The target was a bacterial RCK N-terminal domain-containing protein.

Target sequence: MGDANRNVEFARFIVRQFPRARTVLVVADGKGELSRKLANRGLRVRVIEARPRFSGRAHKHLDYRRGTFTRDTPITEDLVVAMHPDEATAEVILAARAQRKPFAVVPCCHKGDPAISGGVSNYEGWLRRLVSLWPPMQEGALHIQGRNRVLYRRSV

Starting antibody Fv (each chain numbered sequentially): VH: EVQLVESGGGLVQPGGSLRLSCAASGFTLGDDQMHWVRQAPGKGLEWVASIHQYNDKTSYADSVKGRFTISADTSKNTAYLQMNSLRAEDTAVYYCARGIQPNYSINNNETDSAYWGQGTLVTVSS VL: DIQMTQSPSSLSASVGDRVTITCRASQSIDGDLAWYQQKPGKAPKLLIYSASTLLSGVPSRFSGSRSGTDFTLTISSLQPEDFATYYCQQEYELYTFGQGTKVEIK

Modelled complex:
């Protein structure tokens, strides 16, 4: 099971790749595990989650809210991030592009966005489509099992 | 090549002060977490202090809080541990350490790394 | 404060043995746990971070696992160079070490 390691590894990635960020918007963080780890590492965290399942400790720097993230959602934070956000993957990239915000996203391909995917059904093909939304885009691999590719951009 | 070299250890009387230095090479200090960890003779490892990604955000073990100060000077690429009001139980080898540096590159043969200095001995004795 | 209780404090084993060392956190630390190896007169070496991620260059006979607040370091087939003291360290809140486990030749 890689779920517990996903959040730890992505939090580590975020802190090391965006060392000057102080505020972060987290999209689609279910139980709030990623967001709590980021808050514990000293960031001020806002969460937008369509299907809230928040569990665990409250944190004074963590603001978790129900909502639907779209490309038009204002990003007031230093960066926007998402771990396996399903249908919100492309919306995060497009919102970050429009608002010139750094971002990091770890996509999955099982429920891709049909409007963006154009019928592509494999993981690598999906990644290529996402990268094309805002080049140049940096790519990495988290040290976790499964869908571990991270797409990100530090310079805007 | 990444290296960390501690210096400034020595013999000091109780109540005295020492300043340890950790000279870093092969990377730029300031964007990483840096740690001081000590080991009393024949004993286990004890975390002492850390300075993290904000450069002025510091944390301390309860045993040294109020007496020790961690800092960094990015112009000299050096971290410091100022130790005041020293006690016999502060006698230890003091290591500096750079936090884990994972390699996230897909197209690169670079590897994960973590670095420790070889330590500097502090002896607090009458 | 998070306390890390490591067990056993020492053990004797033969080359080829499977060795298991445990570390228990006094509260949840998620997966924010590292394992270190230290030989006499040397600085510690990081083996595992994030509970189960092997540092590059660490032999695959080392593995880490987690169940709740219990963390385990396993050496699947002990080698002569593995006789050392092993420490866990939590990184969830501050950076507390366990007291160590000395692995000695039987």
């Amino acid at each position: 099971m890689g779920d517990a390691n996903r959040n730890v590894e992505f939090a580590r990635f975020i802190v090391r790749q965006f060392p000057r960020a102080r505020t972060v918007l987290v999209v689609a963080d279910g139980k709030g595990e990623l967001s709590r780890k980021l808050a514990n590492r000293g960031l001020r965290v806002r969460v937008i989650e369509a299907r809230p399942r928040f569990s665990g400790r409250a944190h004074k720097h963590l603001d978790y809210r129900r909502g639907t993230f779209t490309r038009d959602t204002p990003i007031t934070e230093d960066l926007v991030v998402a771990m396996h956000p399903d249908e919100a993957t492309a919306e995060v990239i497009l919102a970050a592009r429009a608002q010139r915000k750094p971002f990091a996203v770890v996509p999955c391909c099982h429920k891709g966005d049909p409007a963006i995917s154009g019928g592509v059904s494999n993981y690598e093909g999906w990644l290529r489509r996402l990268v094309s939304l805002w080049p140049p885009m940096q790519e990495g691999a988290l040290h976790i099992q499964g869908r571990n590719r991270v797409l990100y951009r530090r310079s805007v | 090549e990444v290296q960390l070299v501690e210096s400034g250890g020595g013999l000091v009387q109780p109540g005295g002060s020492l300043r340890l230095s950790c000279a870093a090479s092969g990377f730029t200090l300031g964007d990483d977490q840096m740690h001081w960890v000590r080991q009393a003779p024949g004993k286990g490892l004890e975390w002492v202090a850390s300075i993290h990604q904000y450069n002025d955000k510091t944390s301390y073990a309860d045993s040294v809080k109020g007496r020790f100060t961690i800092s960094a000077d990015t112009s000299k690429n050096t971290a410091y541990l100022q130790m005041n009001s020293l006690r016999a139980e502060d006698t230890a080898v003091y290591y500096c350490a750079r936090g884990i540096q994972p390699n996230y590159s897909i197209n690169n043969n670079e590897t994960d790394s973590a670095y420790w200095g070889q330590g500097t001995l502090v002896t607090v004795s009458s | 404060d998070i306390q890390m209780t490591q067990s056993p404090s020492s053990l004797s084993a033969s080359v080829g043995d499977r060795v298991t060392i445990t570390c228990r956190a006094s509260q949840s630390i998620d997966g924010d746990l590292a394992w270190y190896q230290q030989k006499p007169g040397k600085a510690p070496k990081l083996l595992i971070y994030s509970a189960s991620t092997l540092l590059s260059g660490v032999p695959s006979r080392f593995s880490g696992s987690r169940s709740g607040t219990d963390f385990t370091l396993t050496i699947s087939s002990l080698q002569p160079e593995d006789f050392a003291t092993y420490y866990c360290q939590q990184e969830y809140e501050l950076y507390t070490f366990g007291q160590g486990t000395k692995v000695e030749i039987k």

All structures were computed, and every statement about binding rests on a prediction for the modelled interface, not on a measurement.

Engineered into the starting design, the light D32H/Y49F swaps were predicted to loosen binding greatly. Light D32 had lain at the edge of target V8, K37 and R41, while light Y49 had rested against target R12 and hydrogen-bonded to H143. The candidate could not be placed reliably on the target. Removing an acid near basic residues and removing the tyrosine hydroxyl were both plausible costs, but they could not be separated.

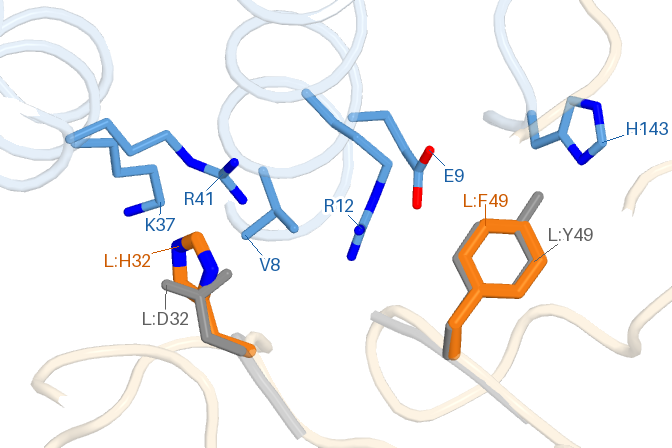
Light D32H/Y49F near target V8, R12, K37, R41 and H143, with old side chains in gray, new ones in orange and target residues in blue. In every panel, a dashed line is a polar contact in that particular model; the description keeps to bonds found in a majority of the models.

Following light T53Y, predicted binding was reduced. The tyrosine lay against target H143, as the threonine had, but nearby light Y49 lost its contact with target R12. The larger ring may have disturbed its neighbor without finding a new partner.

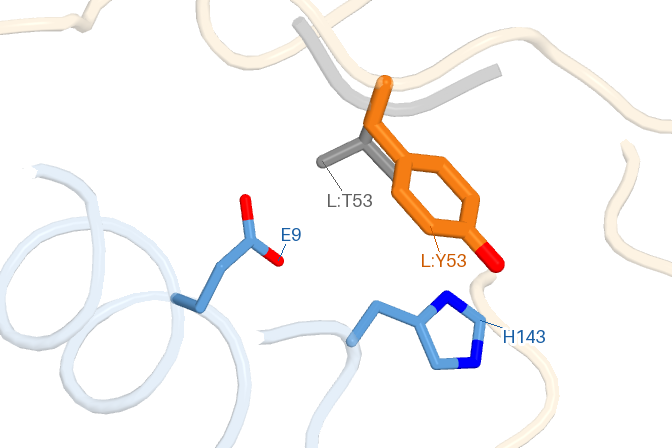
Light T53Y with target E9 and H143.

One would expect the heavy Y54I/N103L variant to bind much more weakly than the running best, still the starting design. Heavy Y54 had only grazed target P19, A21 and R22, and heavy N103, in CDR-H3, had used its backbone to hydrogen-bond to target H143. No dependable model of the new complex emerged, so the loss could not be traced to a contact or to either swap.

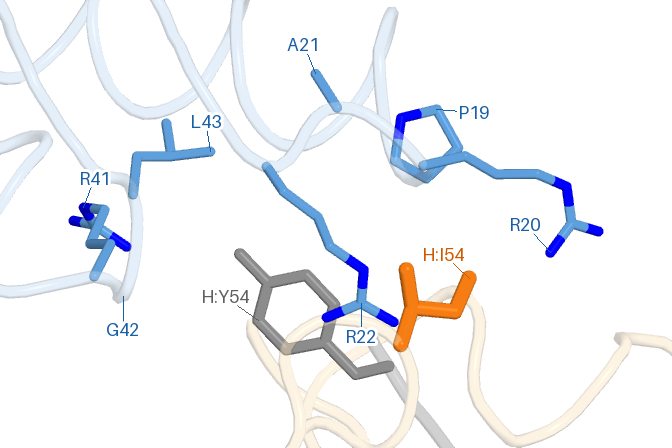
Heavy Y54I with target P19 to R22 and R41 to L43.

Introducing heavy K57F/Q101K tightened predicted binding, and this candidate became the running best. Heavy K57, in CDR-H2, had made no lasting contact, whereas the phenylalanine settled against target R41 and G42. A flat ring can cover an arginine side chain and the exposed backbone of a glycine, while a lysine would meet like charge there. Heavy K101 made less contact with target R16 than the glutamine had. Elsewhere, light D30 reached target V8 and the light Y92 backbone bonded to target N40, while light Y49 and T53 lost some packing. The ring seemed the likelier contributor, although neither swap was tested alone.

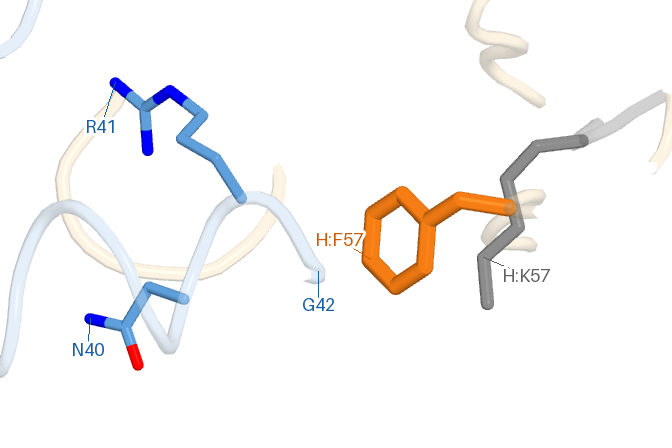
Heavy K57F with target N40, R41 and G42.

Following heavy F57L, modelled binding was sharply reduced. The leucine only brushed target R41 and G42, where the phenylalanine had been well seated. Heavy N55 gained contacts with target P19 and R22, but heavy Y104 lost a hydrogen bond to the target F13 backbone and light D30 left target V8. Hydrophobicity alone appeared insufficient at this position, perhaps because a branched side chain lacks the reach and flat face of a ring.

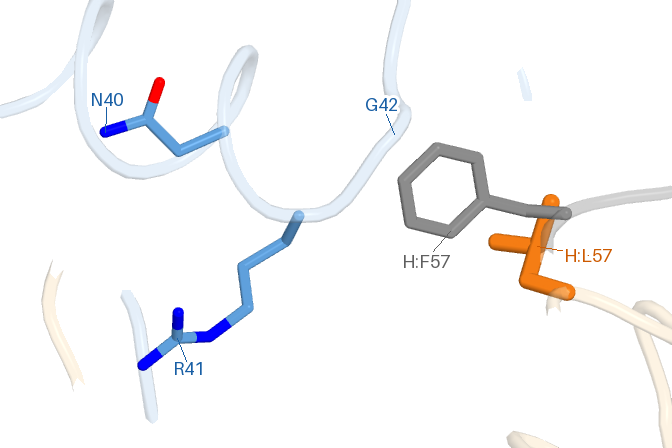
Heavy F57L beside target N40, R41 and G42.

Compared with the running best, the heavy F57S/Y104N variant was expected to bind far more weakly. Heavy S57 lost target R41 and scarcely reached G42. Heavy N104 kept the backbone pairing with target A141 and the contact with F13, and added a bond to the A141 backbone, but it gave up the tyrosine's packing against L142 and its hydrogen bond to the F13 backbone. New polar contacts apparently did not compensate for removing both aromatic rings, whose separate costs remained unknown.

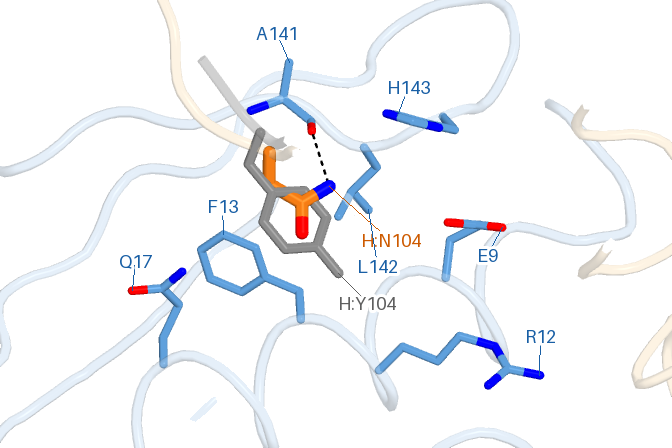
Heavy Y104N with target residues including F13, A141, L142 and H143.

Engineered into the running best, heavy N103W greatly loosened predicted binding. The asparagine's backbone had bonded to target H143, and the tryptophan candidate yielded no trustworthy arrangement to compare with it. Since that bond did not involve the side chain, one possibility was that the bulky indole altered the shape of CDR-H3.

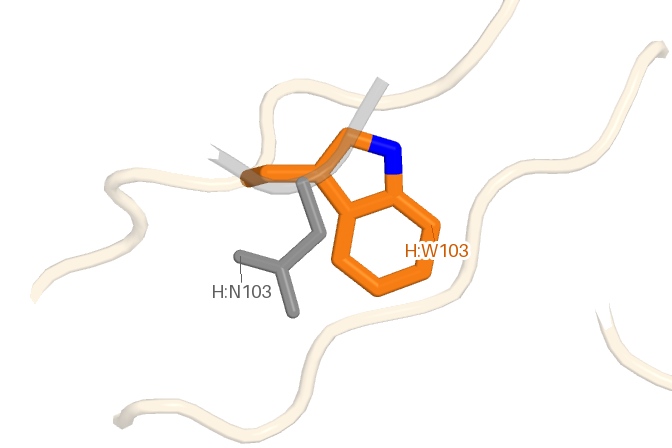
Heavy N103W laid onto the earlier design's pose, with no target residue close enough to be drawn.

After heavy P102S, computed binding fell steeply. The proline had been seated against target R12, but the serine only skimmed R16 and H143. Heavy Y104 also lost its bond to the target F13 backbone, and light D30 its contact with target V8. Proline offers a nonpolar surface and restricts the backbone, so serine may have cost both packing and loop rigidity.

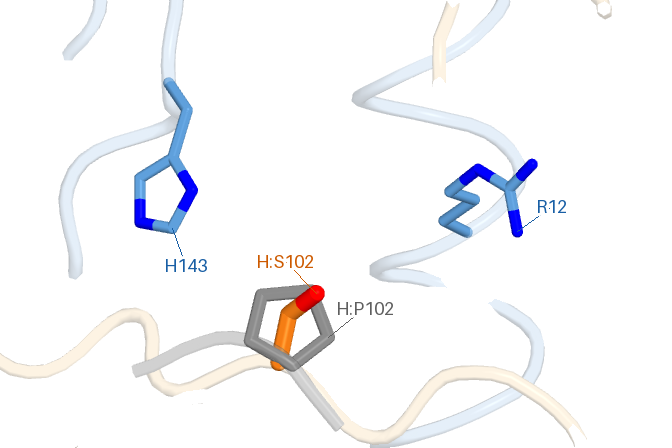
Heavy P102S with target R12 and H143.

One would expect the heavy H52K variant to bind more tightly than the running best, which it replaced. The histidine, in CDR-H2, had hydrogen-bonded to the target R41 backbone, whereas the lysine lay against target P19. Heavy D31 gained a salt bridge with target R20, heavy N55 a bond to the target A21 backbone, and heavy P102 a contact with target R16. The heavy Y104 bond to target F13 and the light D30 contact with target V8 were lost. The lysine formed no salt bridge with the target, suggesting that its long, flexible chain helped by letting the heavy loops settle around target P19 to A21.

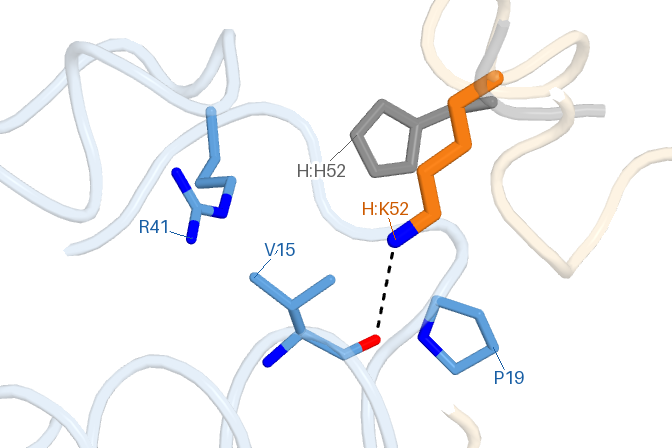
Heavy H52K with target V15, P19 and R41.

Combining heavy I106L with light D32E loosened predicted binding. Heavy L106 retained the isoleucine's contacts with target E139, G140 and R149 and added A141. Light E32 kept the aspartate's contact with target V8 and its salt bridges to K37 and R41, and also leaned against K37. Heavy F57 reached target N40, while heavy P102 parted from target R16. These largely preserved contacts did not explain the decline or show which conservative swap caused it.

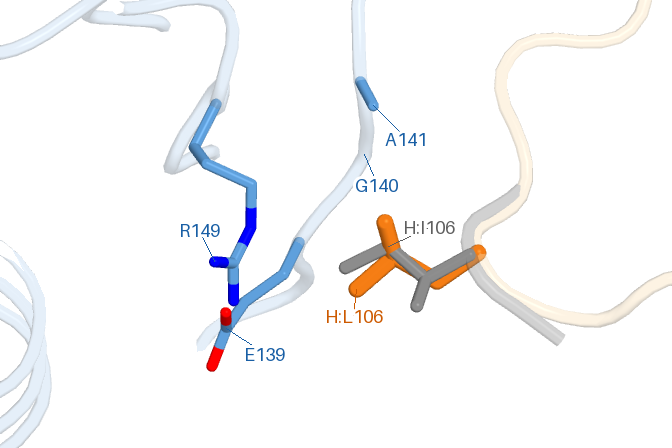
Heavy I106L with target E139, G140, A141 and R149.

Following light G31S, predicted binding was essentially unaltered, and the swap was not kept. The glycine, in CDR-L1, had sat at the margin of target N5 and V8, and the serine hydrogen-bonded to N5. Light S52 also bonded to target N5, and heavy D32 formed a salt bridge with target R16, but heavy P102 and Y104 lost packing against target R16 and R12, respectively. The gains and losses may have cancelled, since exposed polar bonds often add little over bonds to water.

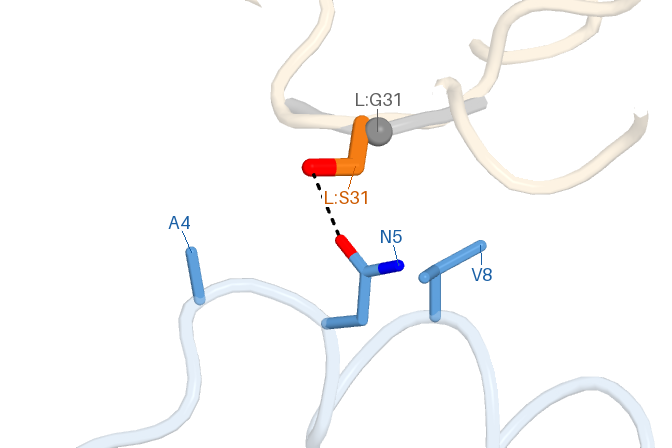
Light G31S with target A4, N5 and V8.

The variant carrying heavy F57N and light Y49T was expected to bind much more weakly than the running best. Neither smaller residue held a persistent contact, so the ring against target R41 and G42 and the ring against target R12 were both lost. Heavy D31 and K52 also left target P19, and the heavy Y54 backbone lost its bond to target R22. The result fitted a need for a ring at heavy position 57, but the light swap could have contributed.

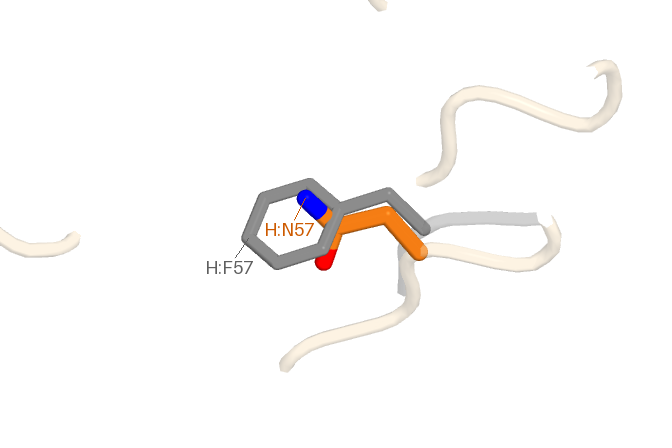
Heavy F57N with the old binder laid onto the new pose and no target residue close enough to be drawn.

Engineered into the running best, heavy Y54S roughly preserved predicted binding and was not carried forward. The tyrosine had lain against and hydrogen-bonded to target R20, with its backbone bonded to R22. The serine still touched R20 and bonded to the target P19 backbone instead. With small gains and losses elsewhere, this ring appeared dispensable, at least when replaced by a residue able to hydrogen-bond.

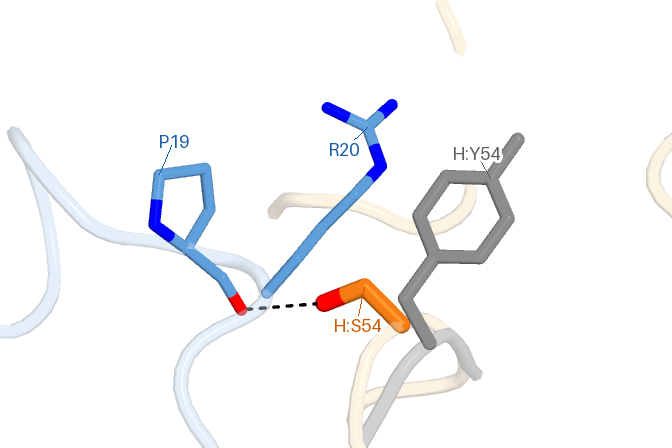
Heavy Y54S with target P19 and R20.

Following heavy N103L, this time on its own, modelled binding was greatly reduced. The leucine kept the backbone bond to target H143, so the local contacts did not account for the loss. Farther away, heavy D31 and K52 came off target P19, although heavy N55, heavy F57 and light D32 gained contacts. Taken with the tryptophan result, this suggested that the asparagine supported the conformation of CDR-H3. The same swap might also have been enough to explain the earlier heavy Y54I/N103L outcome.

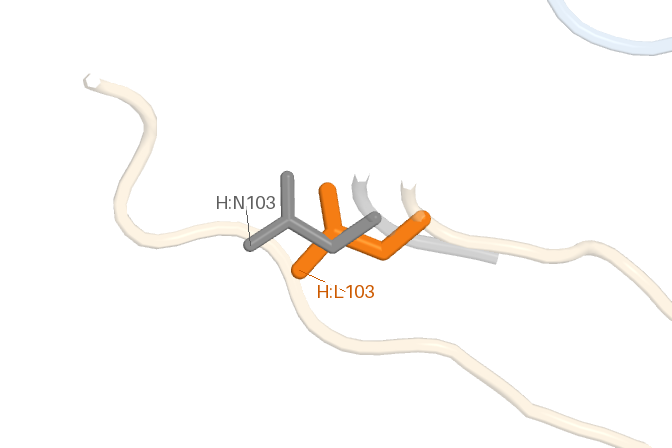
Heavy N103L, with no target residue close enough to be drawn.

One would expect heavy E110G together with light G31K to give far weaker binding than the running best. Heavy E110 had been marginally in contact with target R16, and the glycine made no sustained contact. Light K31 reached target A4 and N5 more fully than the glycine it replaced. Heavy Y104 lost its bond to target E9 and its packing against R12, and heavy P102 left target R16. A more flexible CDR-H3 or a less favorable charge against this basic surface could have been responsible, but the swaps were not separated.

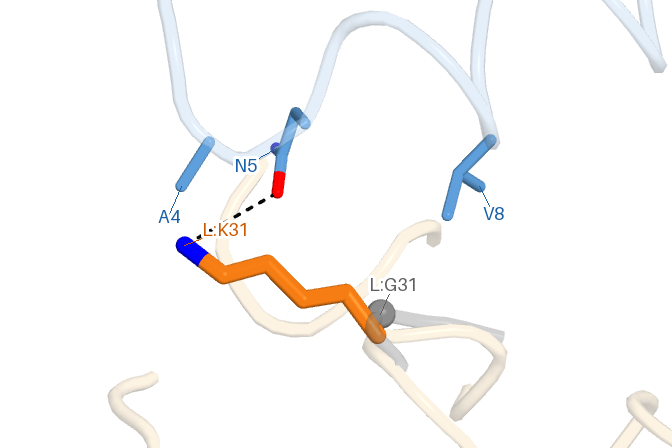
Light G31K with target A4, N5 and V8.

Introducing heavy F57R was predicted to loosen binding substantially. The arginine found no stable partner in place of the ring's contacts with target R41 and G42, and neighboring heavy Y54 and N55 lost their bonds to target R22 and A21. Light S52 and Y92 gained bonds to target N5 and N40. Repulsion from target R41 may have added to the loss of the ring, consistent with the original lysine's failure to engage there.

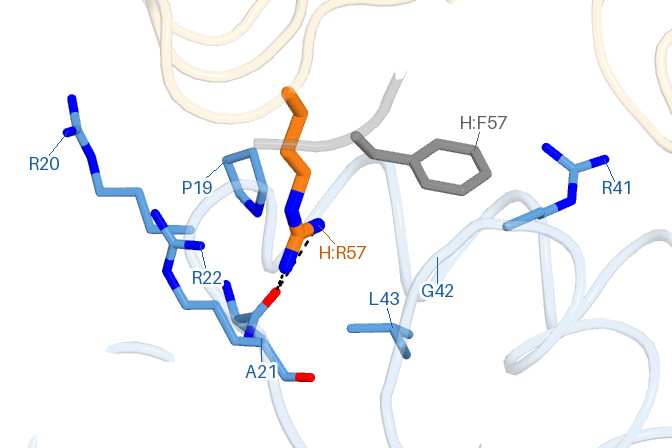
Heavy F57R with target P19 to R22 and R41 to L43.

When heavy F57L was repeated with heavy K52 now present, predicted binding was again reduced, though less severely. The leucine stayed against target G42 but lost R41. Heavy Y104 gained target R16 while losing its bond to E9 and its packing against A141. In both backgrounds, leucine seemed unable to cover the surface that phenylalanine did.

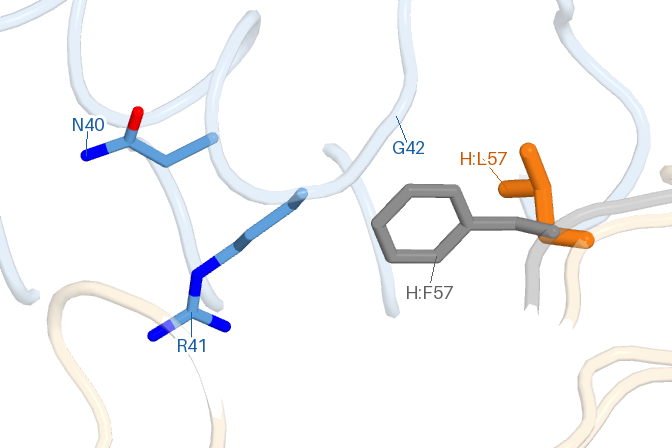
Heavy F57L with target N40, R41 and G42.

The best design overall carried heavy H52K/K57F/Q101K and an unchanged light chain. It was predicted to bind far more tightly than the starting design, with a confidently modelled interface.

Final sequence: VH: EVQLVESGGGLVQPGGSLRLSCAASGFTLGDDQMHWVRQAPGKGLEWVASIKQYNDFTSYADSVKGRFTISADTSKNTAYLQMNSLRAEDTAVYYCARGIKPNYSINNNETDSAYWGQGTLVTVSS VL: DIQMTQSPSSLSASVGDRVTITCRASQSIDGDLAWYQQKPGKAPKLLIYSASTLLSGVPSRFSGSRSGTDFTLTISSLQPEDFATYYCQQEYELYTFGQGTKVEIK

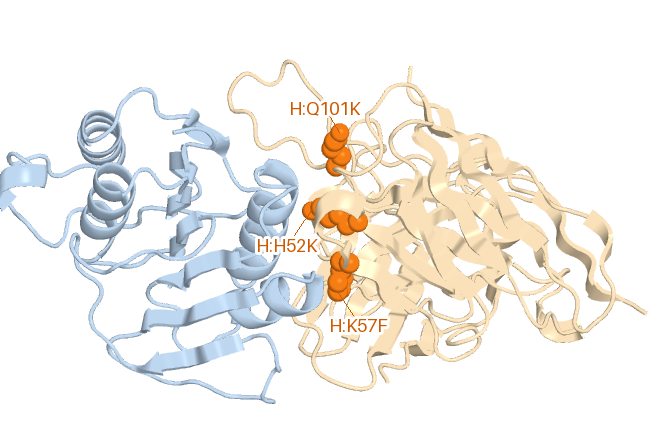
The final complex, with the target in pale blue, the binder in pale orange and side chains that differ from the start as orange spheres.

The predictions favored phenylalanine at heavy position 57, against target R41 and G42, and lysine over histidine at heavy position 52, beside target P19. In CDR-H3 they favored keeping P102 near target R12 and R16, and N103 with its backbone bonded to target H143. Heavy Y104 spanned target E9, R12, F13 and A141 to H143, heavy I106 lay along target E139, G140 and R149, and light Y49 rested against target R12, although these residues were only varied alongside others. Acids complemented the basic surface, with heavy D31 and D56 meeting target R20 and R22, light D30 and D32 meeting target K37 and R41, and light E91 and E93 meeting target R12 and R57. Heavy K101 sat near the like charge of target R16 and had no demonstrated benefit of its own. Serine was tolerated at heavy position 54 and light position 31. The predictions argued against aliphatic, small polar or basic residues at heavy position 57, serine at heavy position 102, large hydrophobic residues at heavy position 103 and tyrosine at light position 53.